Walking Through a Minibinder Interface on a DUF937 Domain-Containing Protein

The most distinctive residue of this site is a phenylalanine, the only aromatic side chain on a helical surface made mostly of alanine, threonine and leucine. It belongs to a DUF937 domain-containing protein from Acetobacter. Every structure and every binding effect described here is computed; nothing has been measured at the bench.

Target sequence: MTASTTEQLNSVMTKAADTLTAATTDTSGLFSALVQYLEHNGNTGEHELRQNAQIHGLHDQVKQWEQERRPAATTEDVVTKLLPAHAIETLAKQSGLSEKATIKALTGVLPAACHKDHADGKSA

Starting binder, 65 residues: SSLPDLIKQAAKAVDNFEEQVYRIMADAGAGDSPELMHRRLMRATREFLPKFTKVLKKIVKKMNQ

In silico complex, binder last:
């Protein structure tokens, strides 16, 4: 027996609800919170992200995001490898999103934040 | 259309909406203003909801047959 019609519909409805929550919540706050996290306390968050990138073989991916003007969205798996659980908790609390919605939003926000941080290095 | 086909249509509508939302958020990180981001998200939502609602109504009707 494959997944029932009810299970398939529930999955679609859950994804719709999560996406609507992300779209209707002010996610500009998530972007700002992520930038603040990366720069906090002498770039502690940025240092952690670079360490995690090296550990998980994602250094080239992060470097590509830094160099691309409009980097493509990444995956939830990559987000959770690059950002530790406490960072995701902090970002979720500051943004008013659930952790699940935060991870989904970060698939687009994290690459963009990496680019902005690199591009804005001189303007700060 | 069969019930499985309708569910597939609903899923595709959600996937397309998700891709739009992620793109809009990435563009905000690349420099689009918060106002532009908000307008684009609201437009994407207004385009998505009628499409999704229409398919859901067909799904409910089919489930009642």
């Amino acid at each position: 027996m494959t997944a029932s019609t009810t299970e398939q519909l529930n999955s679609v409805m859950t994804k719709a609800a999560d996406t609507l929550t992300a779209a209707t919540t002010d996610t500009s706050g998530l972007f700002s919170a992520l930038v603040q996290y990366l720069e906090h306390n002498g770039n502690t968050g940025e240092h952690e992200l670079r360490q995690n990138a090296q550990i998980h073989g994602l250094h080239d991916q992060v470097k590509q995001w830094e160099q691309e003007r409009r980097p493509a969205a990444t995956t939830e798996d990559v987000v959770t490898k690059l950002l530790p659980a406490h960072a995701i908790e902090t970002l979720a609390k500051q943004s008013g999103l659930s952790e699940k919605a935060t991870i989904k939003a970060l698939t687009g926000v994290l690459p963009a934040a990496c680019h902005k941080d690199h591009a804005d290095g001189k303007s700060a | 259309s069969s019930l499985p086909d309708l569910i597939k249509q609903a899923a595709k509508a959600v996937d397309n909406f998700e891709e739009q939302v992620y793109r809009i958020m990435a563009d905000a990180g690349a420099g689009d203003s918060p106002e532009l981001m908000h307008r684009r998200l609201m437009r994407a939502t207004r385009e998505f909801l009628p499409k999704f609602t229409k398919v859901l109504k067909k799904i409910v009707k089919k489930m009642n047959q």

That aromatic residue is the target's Phe31. Near it lie Ala112 and Ala113, with the charged residues Asp26 and Arg70 also in the site. Further along, Leu9, Val12, Met13, Ala16 and Leu20 form a greasy stretch, with Lys15 beside it. The binder lays two helices across this surface. Helix 1 carries Asp15, Phe17 and Tyr22; helix 2 carries Phe48, Leu49, Phe52 and Leu56. Each mutant below is compared with the working design, the best found up to that point.

1. The substitutions are valine 14 to lysine, phenylalanine 17 to leucine and glycine 29 to isoleucine, all in helix 1. Val14 packs against the target's Lys15 and Ala16, Phe17 covers Thr19 and Leu20, and Gly29 only grazes Phe31 and Ala112. Predicted affinity falls sharply, and the working design stays as it was. The model finds no reliable placement, so new contacts cannot be read. One likely factor is charge: Lys14 would sit near the target's own Lys15.

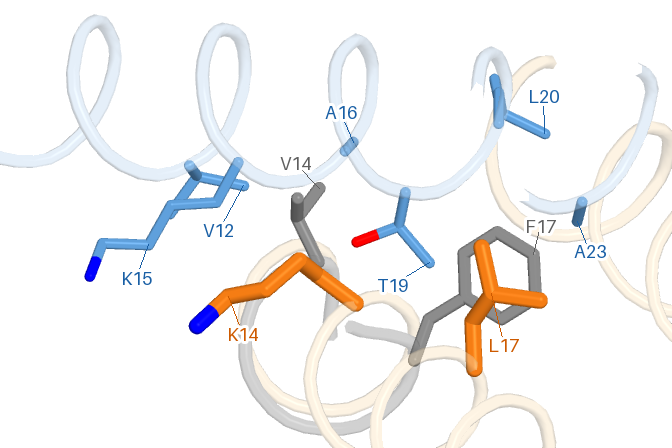
Valine 14 to lysine and phenylalanine 17 to leucine, with old side chains gray, new ones orange and target residues, including Lys15 and Leu20, blue. Only one of the repeated predictions is pictured each time, with dashes for its possible hydrogen bonds; a bond that most other predictions lack is treated as absent in the text.

2. Here tyrosine 22 becomes tryptophan and glycine 29 isoleucine in helix 1, while phenylalanine 48 becomes isoleucine and isoleucine 59 valine in helix 2. Tyr22 rests on the target's Lys104, Phe48 on Leu20 and Ile59 on Leu9; Gly29 has only its slight touch. The mutant is expected to hurt binding and is set aside. Its placement is uncertain too. Three of the four changes alter side-chain size at existing contacts, which may disturb the fit, but none can be singled out.

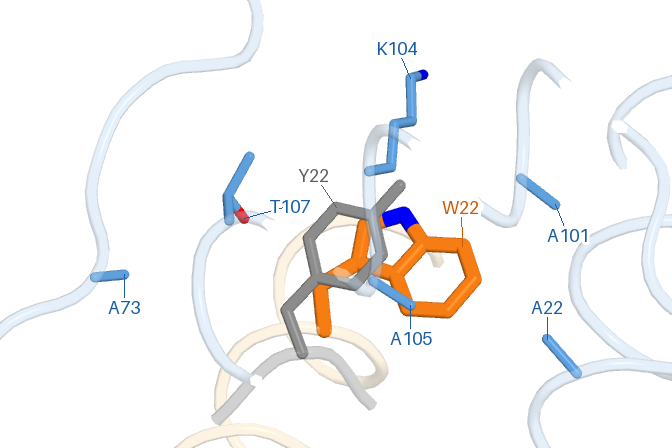
Tyrosine 22 to tryptophan, near the target's Ala73, Lys104 and Ala105.

3. This mutant combines alanine 10 to lysine, phenylalanine 17 to tryptophan, tyrosine 22 to proline and leucine 41 to tryptophan. Ala10 lightly touches the target's Val12, and Leu41, in helix 2, packs against Ala23; Phe17 and Tyr22 keep the roles already described. The calculation strongly disfavors the set, so nothing carries forward. No trustworthy pose emerges. Proline is a plausible culprit, since it generally disrupts the middle of a helix, though the other three changes are not excluded.

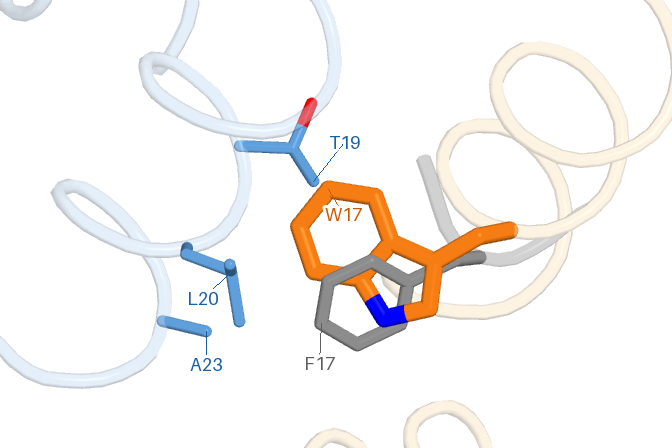
Phenylalanine 17 to tryptophan, laid onto the earlier design's pose, with the target's Thr19, Leu20 and Ala23.

4. The substitutions are alanine 13 to leucine, methionine 25 to arginine and leucine 36 to glutamate. Only Met25, late in helix 1, has a steady contact, against the target's Ala22 and Thr27. Predicted affinity stays about level, and the working design is kept. The Arg25 side chain now hydrogen-bonds to the backbone of Ala22 and Thr25 and to Thr27, while the binder's Glu18 loses its salt bridge with Lys104. Perhaps the polar gains and the lost charge pair roughly offset each other.

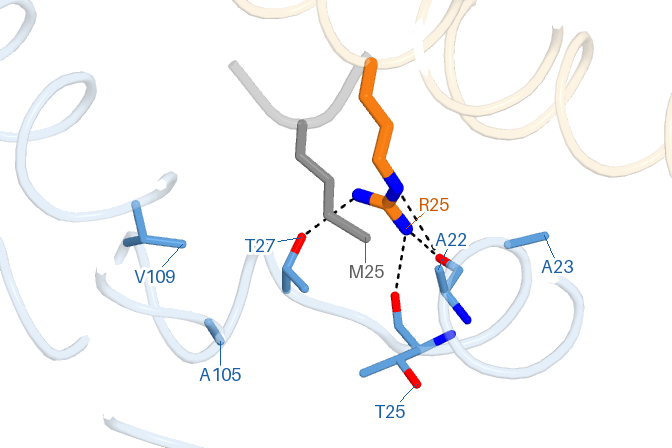
Methionine 25 to arginine, with the target's Ala22, Thr25 and Thr27.

5. Arginine appears at position 25 again, now with tyrosine 22 to aspartate and aspartate 32 to glutamate. Tyr22 packs on the target's Lys104, Met25 on Ala22 and Thr27, and Asp32, in the loop between the helices, grazes Arg70. The calculation sees almost no difference, and the working design remains. Arg25 hydrogen-bonds to the backbone of Ala22 and to Thr27, but Asp22 barely meets Ala73 and Glu32 meets nothing steadily. The new polar contacts may be paying for the lost aromatic one.

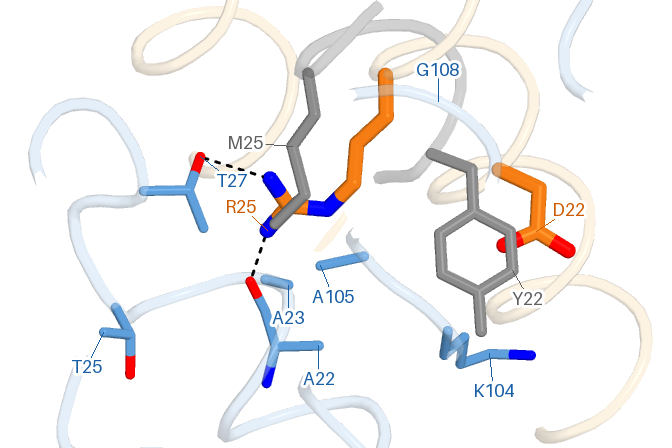
Methionine 25 to arginine and tyrosine 22 to aspartate, with the target's Ala22, Thr27 and Lys104.

6. The changes are phenylalanine 17 to tryptophan, leucine 56 to lysine and isoleucine 59 to phenylalanine. Phe17 covers the target's Thr19 and Leu20, Leu56 packs on Met13, and Ile59 on Leu9. The combination is predicted to diminish binding and is dropped. Trp17 adds Ala16 to its contacts and Phe59 adds Thr5, yet Lys56 hardly meets Met13 and the binder's Leu49 slips off Leu20. A charged lysine is probably a poor partner for greasy Met13.

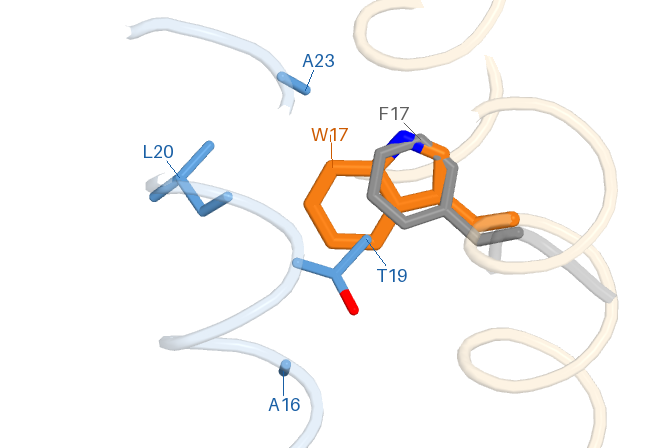
Phenylalanine 17 to tryptophan, with the target's Ala16, Thr19 and Leu20.

7. Isoleucine 7 becomes tyrosine, aspartate 15 glutamate and glycine 29 valine, all in helix 1. Ile7 packs against the target's Thr5 and Gln8, Asp15 forms a salt bridge with Lys15, and Gly29 grazes Phe31 and Ala112. Affinity is expected to be reduced, and the working design is unchanged. The modelled placement is unreliable. Glutamate keeps the negative charge, so charge alone does not explain the loss; extra bulk may contribute.

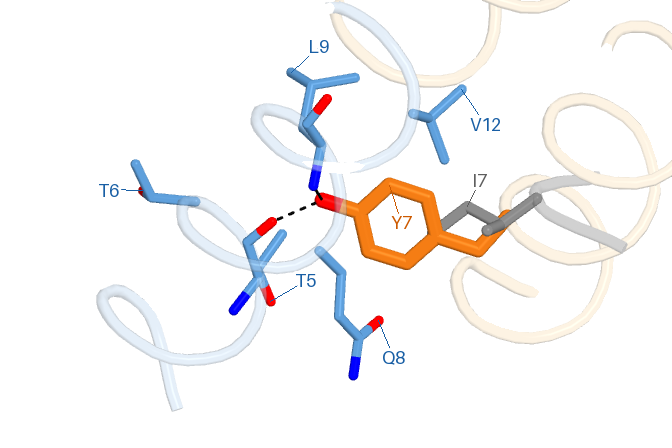
Isoleucine 7 to tyrosine, with the target's Thr5, Gln8 and Leu9.

8. This mutant carries alanine 10 to phenylalanine, alanine 11 to valine, tyrosine 22 to phenylalanine and methionine 63 to proline. Ala10 and Ala11 both touch the target's Val12 lightly, Tyr22 packs on Lys104, and Met63, near the end of helix 2, brushes Leu9. The calculation disfavors the set, which is not kept. Phe10 gains Val12, Met13 and Ala16, but the binder shifts, Phe52 loses Val12, and Phe22 moves to Ala73 and Gly108. The added bulk may be displacing contacts already in place.

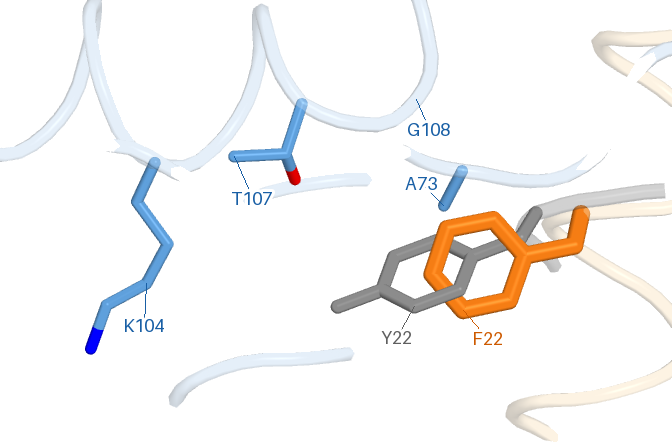
Tyrosine 22 to phenylalanine, with the target's Ala73, Lys104 and Gly108.

9. Arginine 23 and arginine 39 both become lysine, and methionine 25 becomes tryptophan. Neither arginine has a steady target contact; Met25 packs on the target's Ala22 and Thr27. The mutant is predicted to boost binding, and all three substitutions enter the working design. The Trp25 side chain hydrogen-bonds to the backbone of Ala22 and also reaches Thr25, Thr27, Leu30, Leu97 and Ala105. Its broad aromatic surface likely suits this pocket, although the two lysines came along with it.

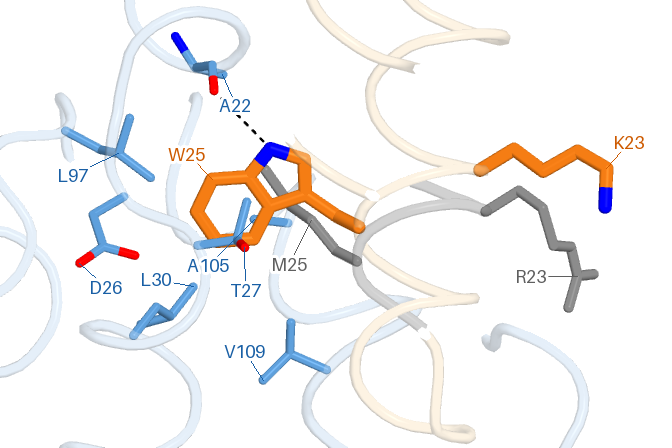
Methionine 25 to tryptophan and arginine 23 to lysine, with the target's Ala22, Leu30, Leu97 and Ala105.

10. Glutamate 18 becomes aspartate, alanine 28 glycine, leucine 41 glycine and phenylalanine 48 leucine. Glu18 packs on the target's Lys15 and forms a salt bridge with Lys104, Ala28 brushes Thr27, Leu41 covers Ala23, and Phe48 covers Leu20. Predicted affinity falls, so these changes go no further. Asp18 keeps its salt bridge, but Gly41 barely reaches Ala23, Leu48 loses Leu20, and the shifted pose pulls Tyr22 off Lys104. Lost nonpolar surface in helix 2 is a reasonable explanation.

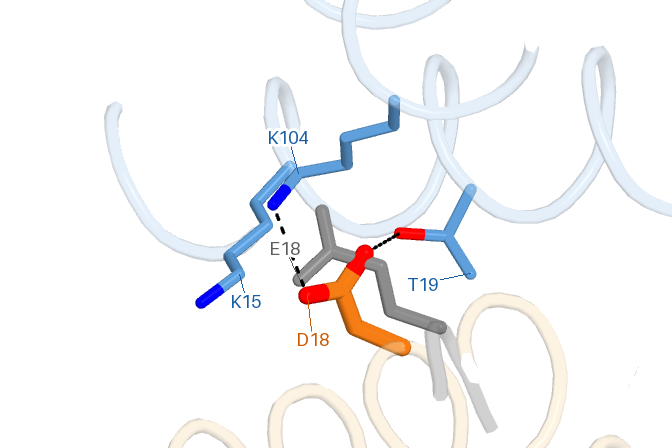
Glutamate 18 to aspartate, with the target's Lys15, Thr19 and Lys104.

11. The substitutions are glutamate 18 to arginine, glycine 29 to alanine, alanine 30 to valine and aspartate 32 to asparagine. Glu18 pairs with the target's Lys104, Gly29 grazes Phe31, Ala30 hydrogen-bonds to Arg70 through its own backbone, and Asp32 forms a salt bridge with Arg70. The mutant is expected to hurt, and the working design stands. Arg18 now lies near Lys15, Ala29 packs on Lys116, and both Arg70 interactions disappear. Unfavorable charge changes probably matter, at position 18, position 32 or both.

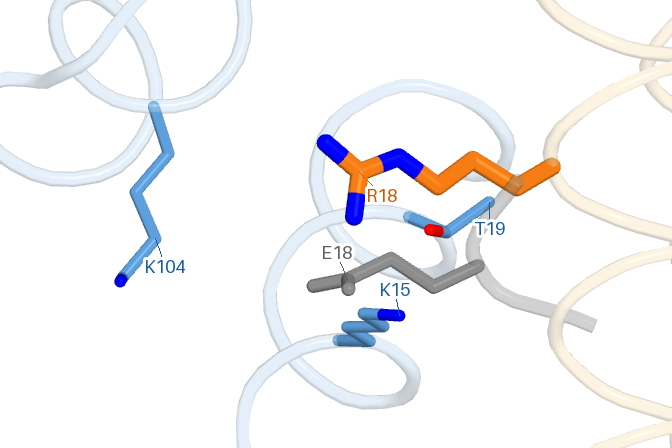
Glutamate 18 to arginine, with the target's Lys15, Thr19 and Lys104.

12. Leucine 3 becomes methionine, glutamate 18 serine, glutamate 19 aspartate and isoleucine 59 threonine. Leu3 packs on the target's Thr5 and Ile59 on Leu9, Glu18 holds its salt bridge with Lys104, and Glu19 has no steady contact. The calculation favors this mutant, and all four substitutions join the working design. Met3 and Thr59 keep their partners, while Ser18 only grazes Lys15, Thr19 and Lys104. A salt bridge is gone, so the contacts do not explain the gain.

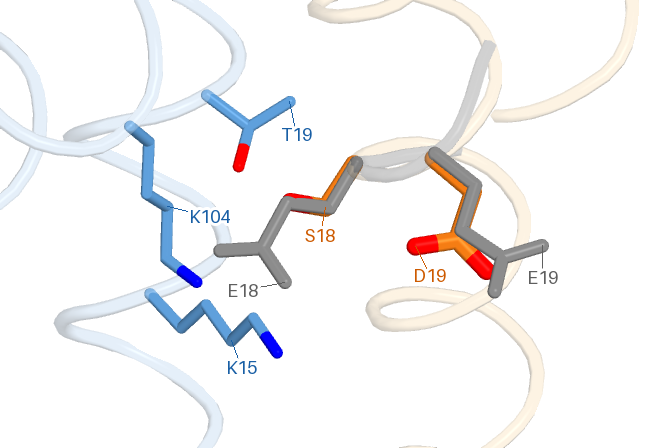
Glutamate 18 to serine and glutamate 19 to aspartate, with the target's Lys15, Thr19 and Lys104.

13. Serine 18 returns to glutamate, valine 21 becomes methionine and tryptophan 25 becomes arginine. Ser18 makes only light contacts, Val21 packs on the target's Thr19, Ala22 and Ala23, and Trp25 fills its pocket around Leu30, Leu97 and Ala105. Predicted affinity drops steeply, and the working design is retained. Glu18 pairs with Lys15, Met21 keeps its partners, and Arg25 pairs with Asp26, but the pose shifts and Tyr22 leaves Ala22 and Lys104. The new charge pairs may not repay the lost nonpolar contact.

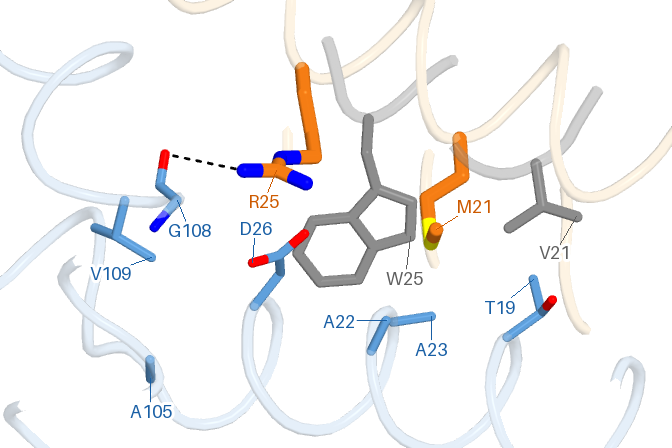
Tryptophan 25 to arginine and valine 21 to methionine, with the target's Ala22, Ala23 and Asp26.

14. Phenylalanine 17 and tyrosine 22 both become arginine, alanine 30 becomes leucine and methionine 37 glutamine. Phe17 covers the target's Thr19 and Leu20; Tyr22 packs among Ala22, Ala101, Lys104 and Ala105; Ala30 contacts Arg70; and Met37, in helix 2, rests on Thr27. A large loss is predicted, and none of the four is kept. The pose cannot be trusted. Exchanging two aromatic rings for positive charges, one of them near Lys104, is a likely problem.

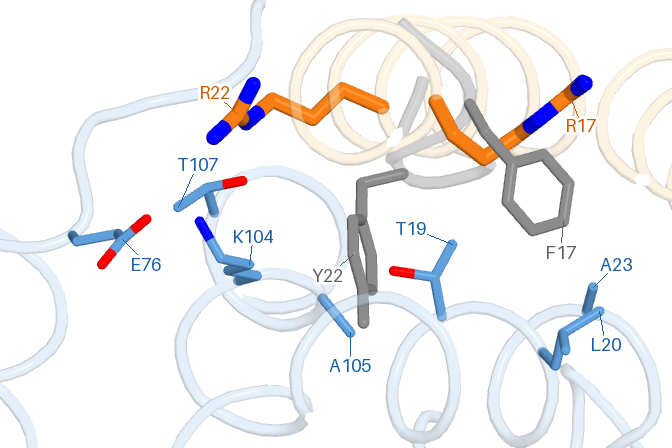
Tyrosine 22 and phenylalanine 17 to arginine, laid onto the earlier design's pose, with the target's Leu20, Lys104 and Ala105.

15. Alanine 26 becomes glutamine, aspartate 32 glycine and leucine 49 glycine. Ala26 brushes the target's Ala73 and Gly108, Asp32 currently has no steady contact, and Leu49 packs on Leu20. The calculation disfavors this mutant heavily, leaving the working design in place. Gln26 packs more fully on Ala73 and Gly108, whereas Gly49 touches nothing. Losing the leucine side chain over Leu20 is a plausible cause, though not an isolated one.

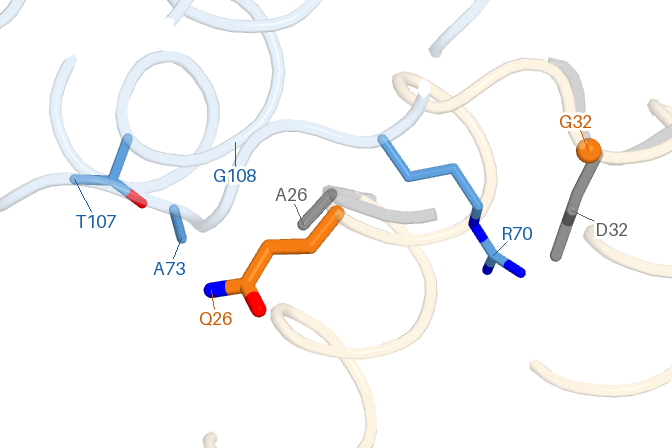
Alanine 26 to glutamine and aspartate 32 to glycine, with the target's Arg70, Ala73 and Gly108.

16. Phenylalanine 17 and methionine 37 become tryptophan, and phenylalanine 52 becomes methionine. Phe17 packs on the target's Thr19 and Leu20, Met37 on Thr27, and Phe52 on Val12, Met13 and Ala16. Binding is predicted to weaken greatly, so the working design does not change. Trp17 adds Ala16 and Trp37 keeps Thr27, but Met52 barely touches Met13, and Phe48, Leu49 and Leu56 lose their partners. The larger side chains may be disturbing how helix 2 sits.

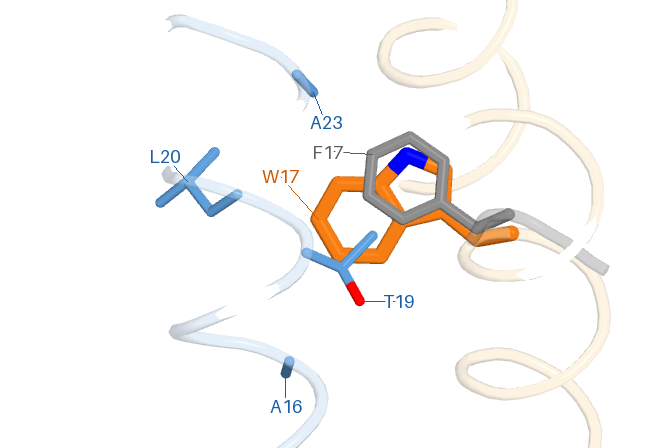
Phenylalanine 17 to tryptophan, with the target's Ala16, Thr19 and Leu20.

17. Aspartate 15 becomes serine, serine 18 lysine and leucine 49 methionine. Asp15 holds the salt bridge with the target's Lys15, Ser18 lies lightly near Lys15 and Lys104, and Leu49 covers Leu20. Affinity is expected to be greatly reduced, and the working design persists. No dependable pose is available. Removing a negative charge and adding a positive one near target lysines is probably unfavorable.

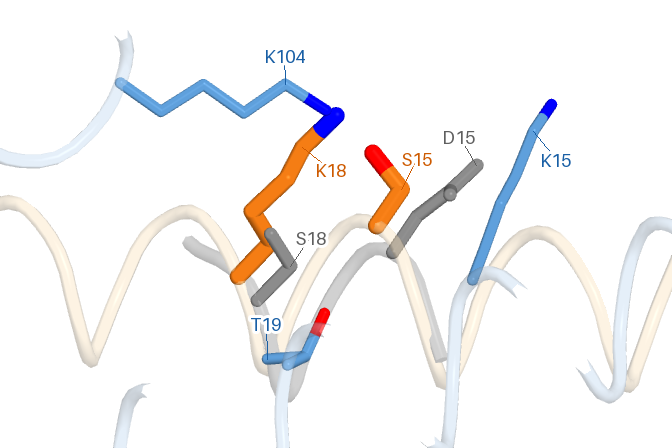
Serine 18 to lysine and aspartate 15 to serine, with the target's Lys15, Thr19 and Lys104.

18. Valine 21 becomes methionine and tryptophan 25 arginine, this time with glycine 29 to leucine. Val21 packs on the target's Thr19, Ala22 and Ala23, Trp25 occupies its nonpolar pocket, and Gly29 grazes Phe31 and Ala112. The mutant is expected to enhance affinity, and its three substitutions are carried forward. The pose shifts: Arg25 pairs with Asp26 and packs on Phe31, Leu29 covers Phe31, Ala113 and His115, and Asp19 and Tyr22 now engage Arg70. New nonpolar cover over Phe31 likely helps, but the shared shift prevents assigning credit.

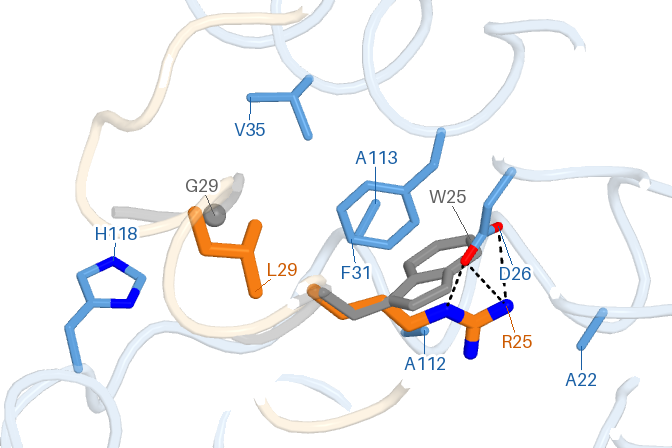
Tryptophan 25 to arginine and glycine 29 to leucine, the old binder laid onto the new pose, with the target's Asp26, Phe31 and Ala113.

19. Serine 18 becomes glutamate, aspartate 19 alanine, tyrosine 22 asparagine and leucine 29 alanine. Ser18 makes light contacts, Asp19 forms a salt bridge with the target's Arg70, Tyr22 packs on Arg70, and Leu29 covers Phe31, Ala113 and His115. Predicted affinity falls by a wide margin, and the working design is untouched. The model gives no reliable placement. Three established contacts are cut back at once, which may be enough to explain the result.

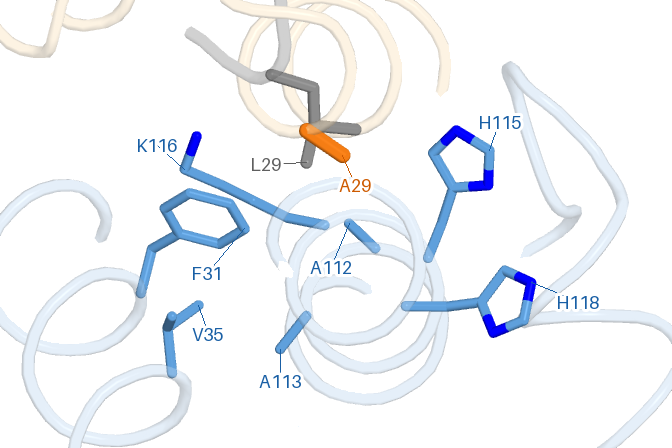
Leucine 29 to alanine, with the target's Phe31, Ala113 and His115.

The overall best is therefore the mutant from paragraph 18, predicted to bind far better than the starting design.

Final binder: SSMPDLIKQAAKAVDNFSDQMYKIRADALAGDSPELMHKRLMRATREFLPKFTKVLKKTVKKMNQ

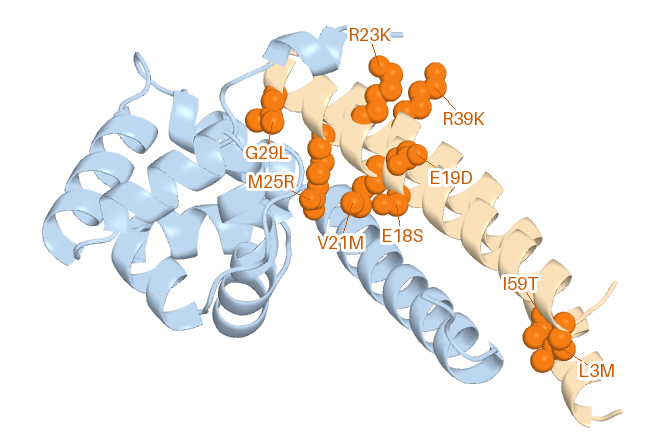
The whole final complex, target pale blue and binder pale orange, with the side chains that differ from the start shown as orange spheres.

What this target wants from a binder

The predictions favor a nonpolar face on helix 2: Phe48 and Leu49 over the target's Leu20, and Phe52 and Leu56 around Met13. Every mutant that alters one of these positions scores worse, though always with other changes present. On helix 1, Phe17 follows the same pattern; leucine, tryptophan and arginine all appear there only in losing sets.

Charge should complement the target. Asp15 faces Lys15, and in the final pose Asp19 faces Arg70 and Arg25 faces Asp26. Added lysine or arginine near Lys15 is best avoided. Position 18 is a caution against counting salt bridges: serine sits there in the favored designs, while glutamate's return accompanies large predicted losses.

Around Phe31, the predictions favor Leu29 together with Arg25 and Met21. Isoleucine, valine and alanine at position 29 appear only in losing sets. Position 25 depends on its surroundings: arginine there is neutral, harmful or helpful according to its companions, and tryptophan also served well for a time. Tyr22 is worth keeping, since no replacement improves on it, although aspartate came out about level in one combination.

Because the substitutions were tested in groups, these are preferences rather than proven rules, and whether the final binder truly binds remains unknown.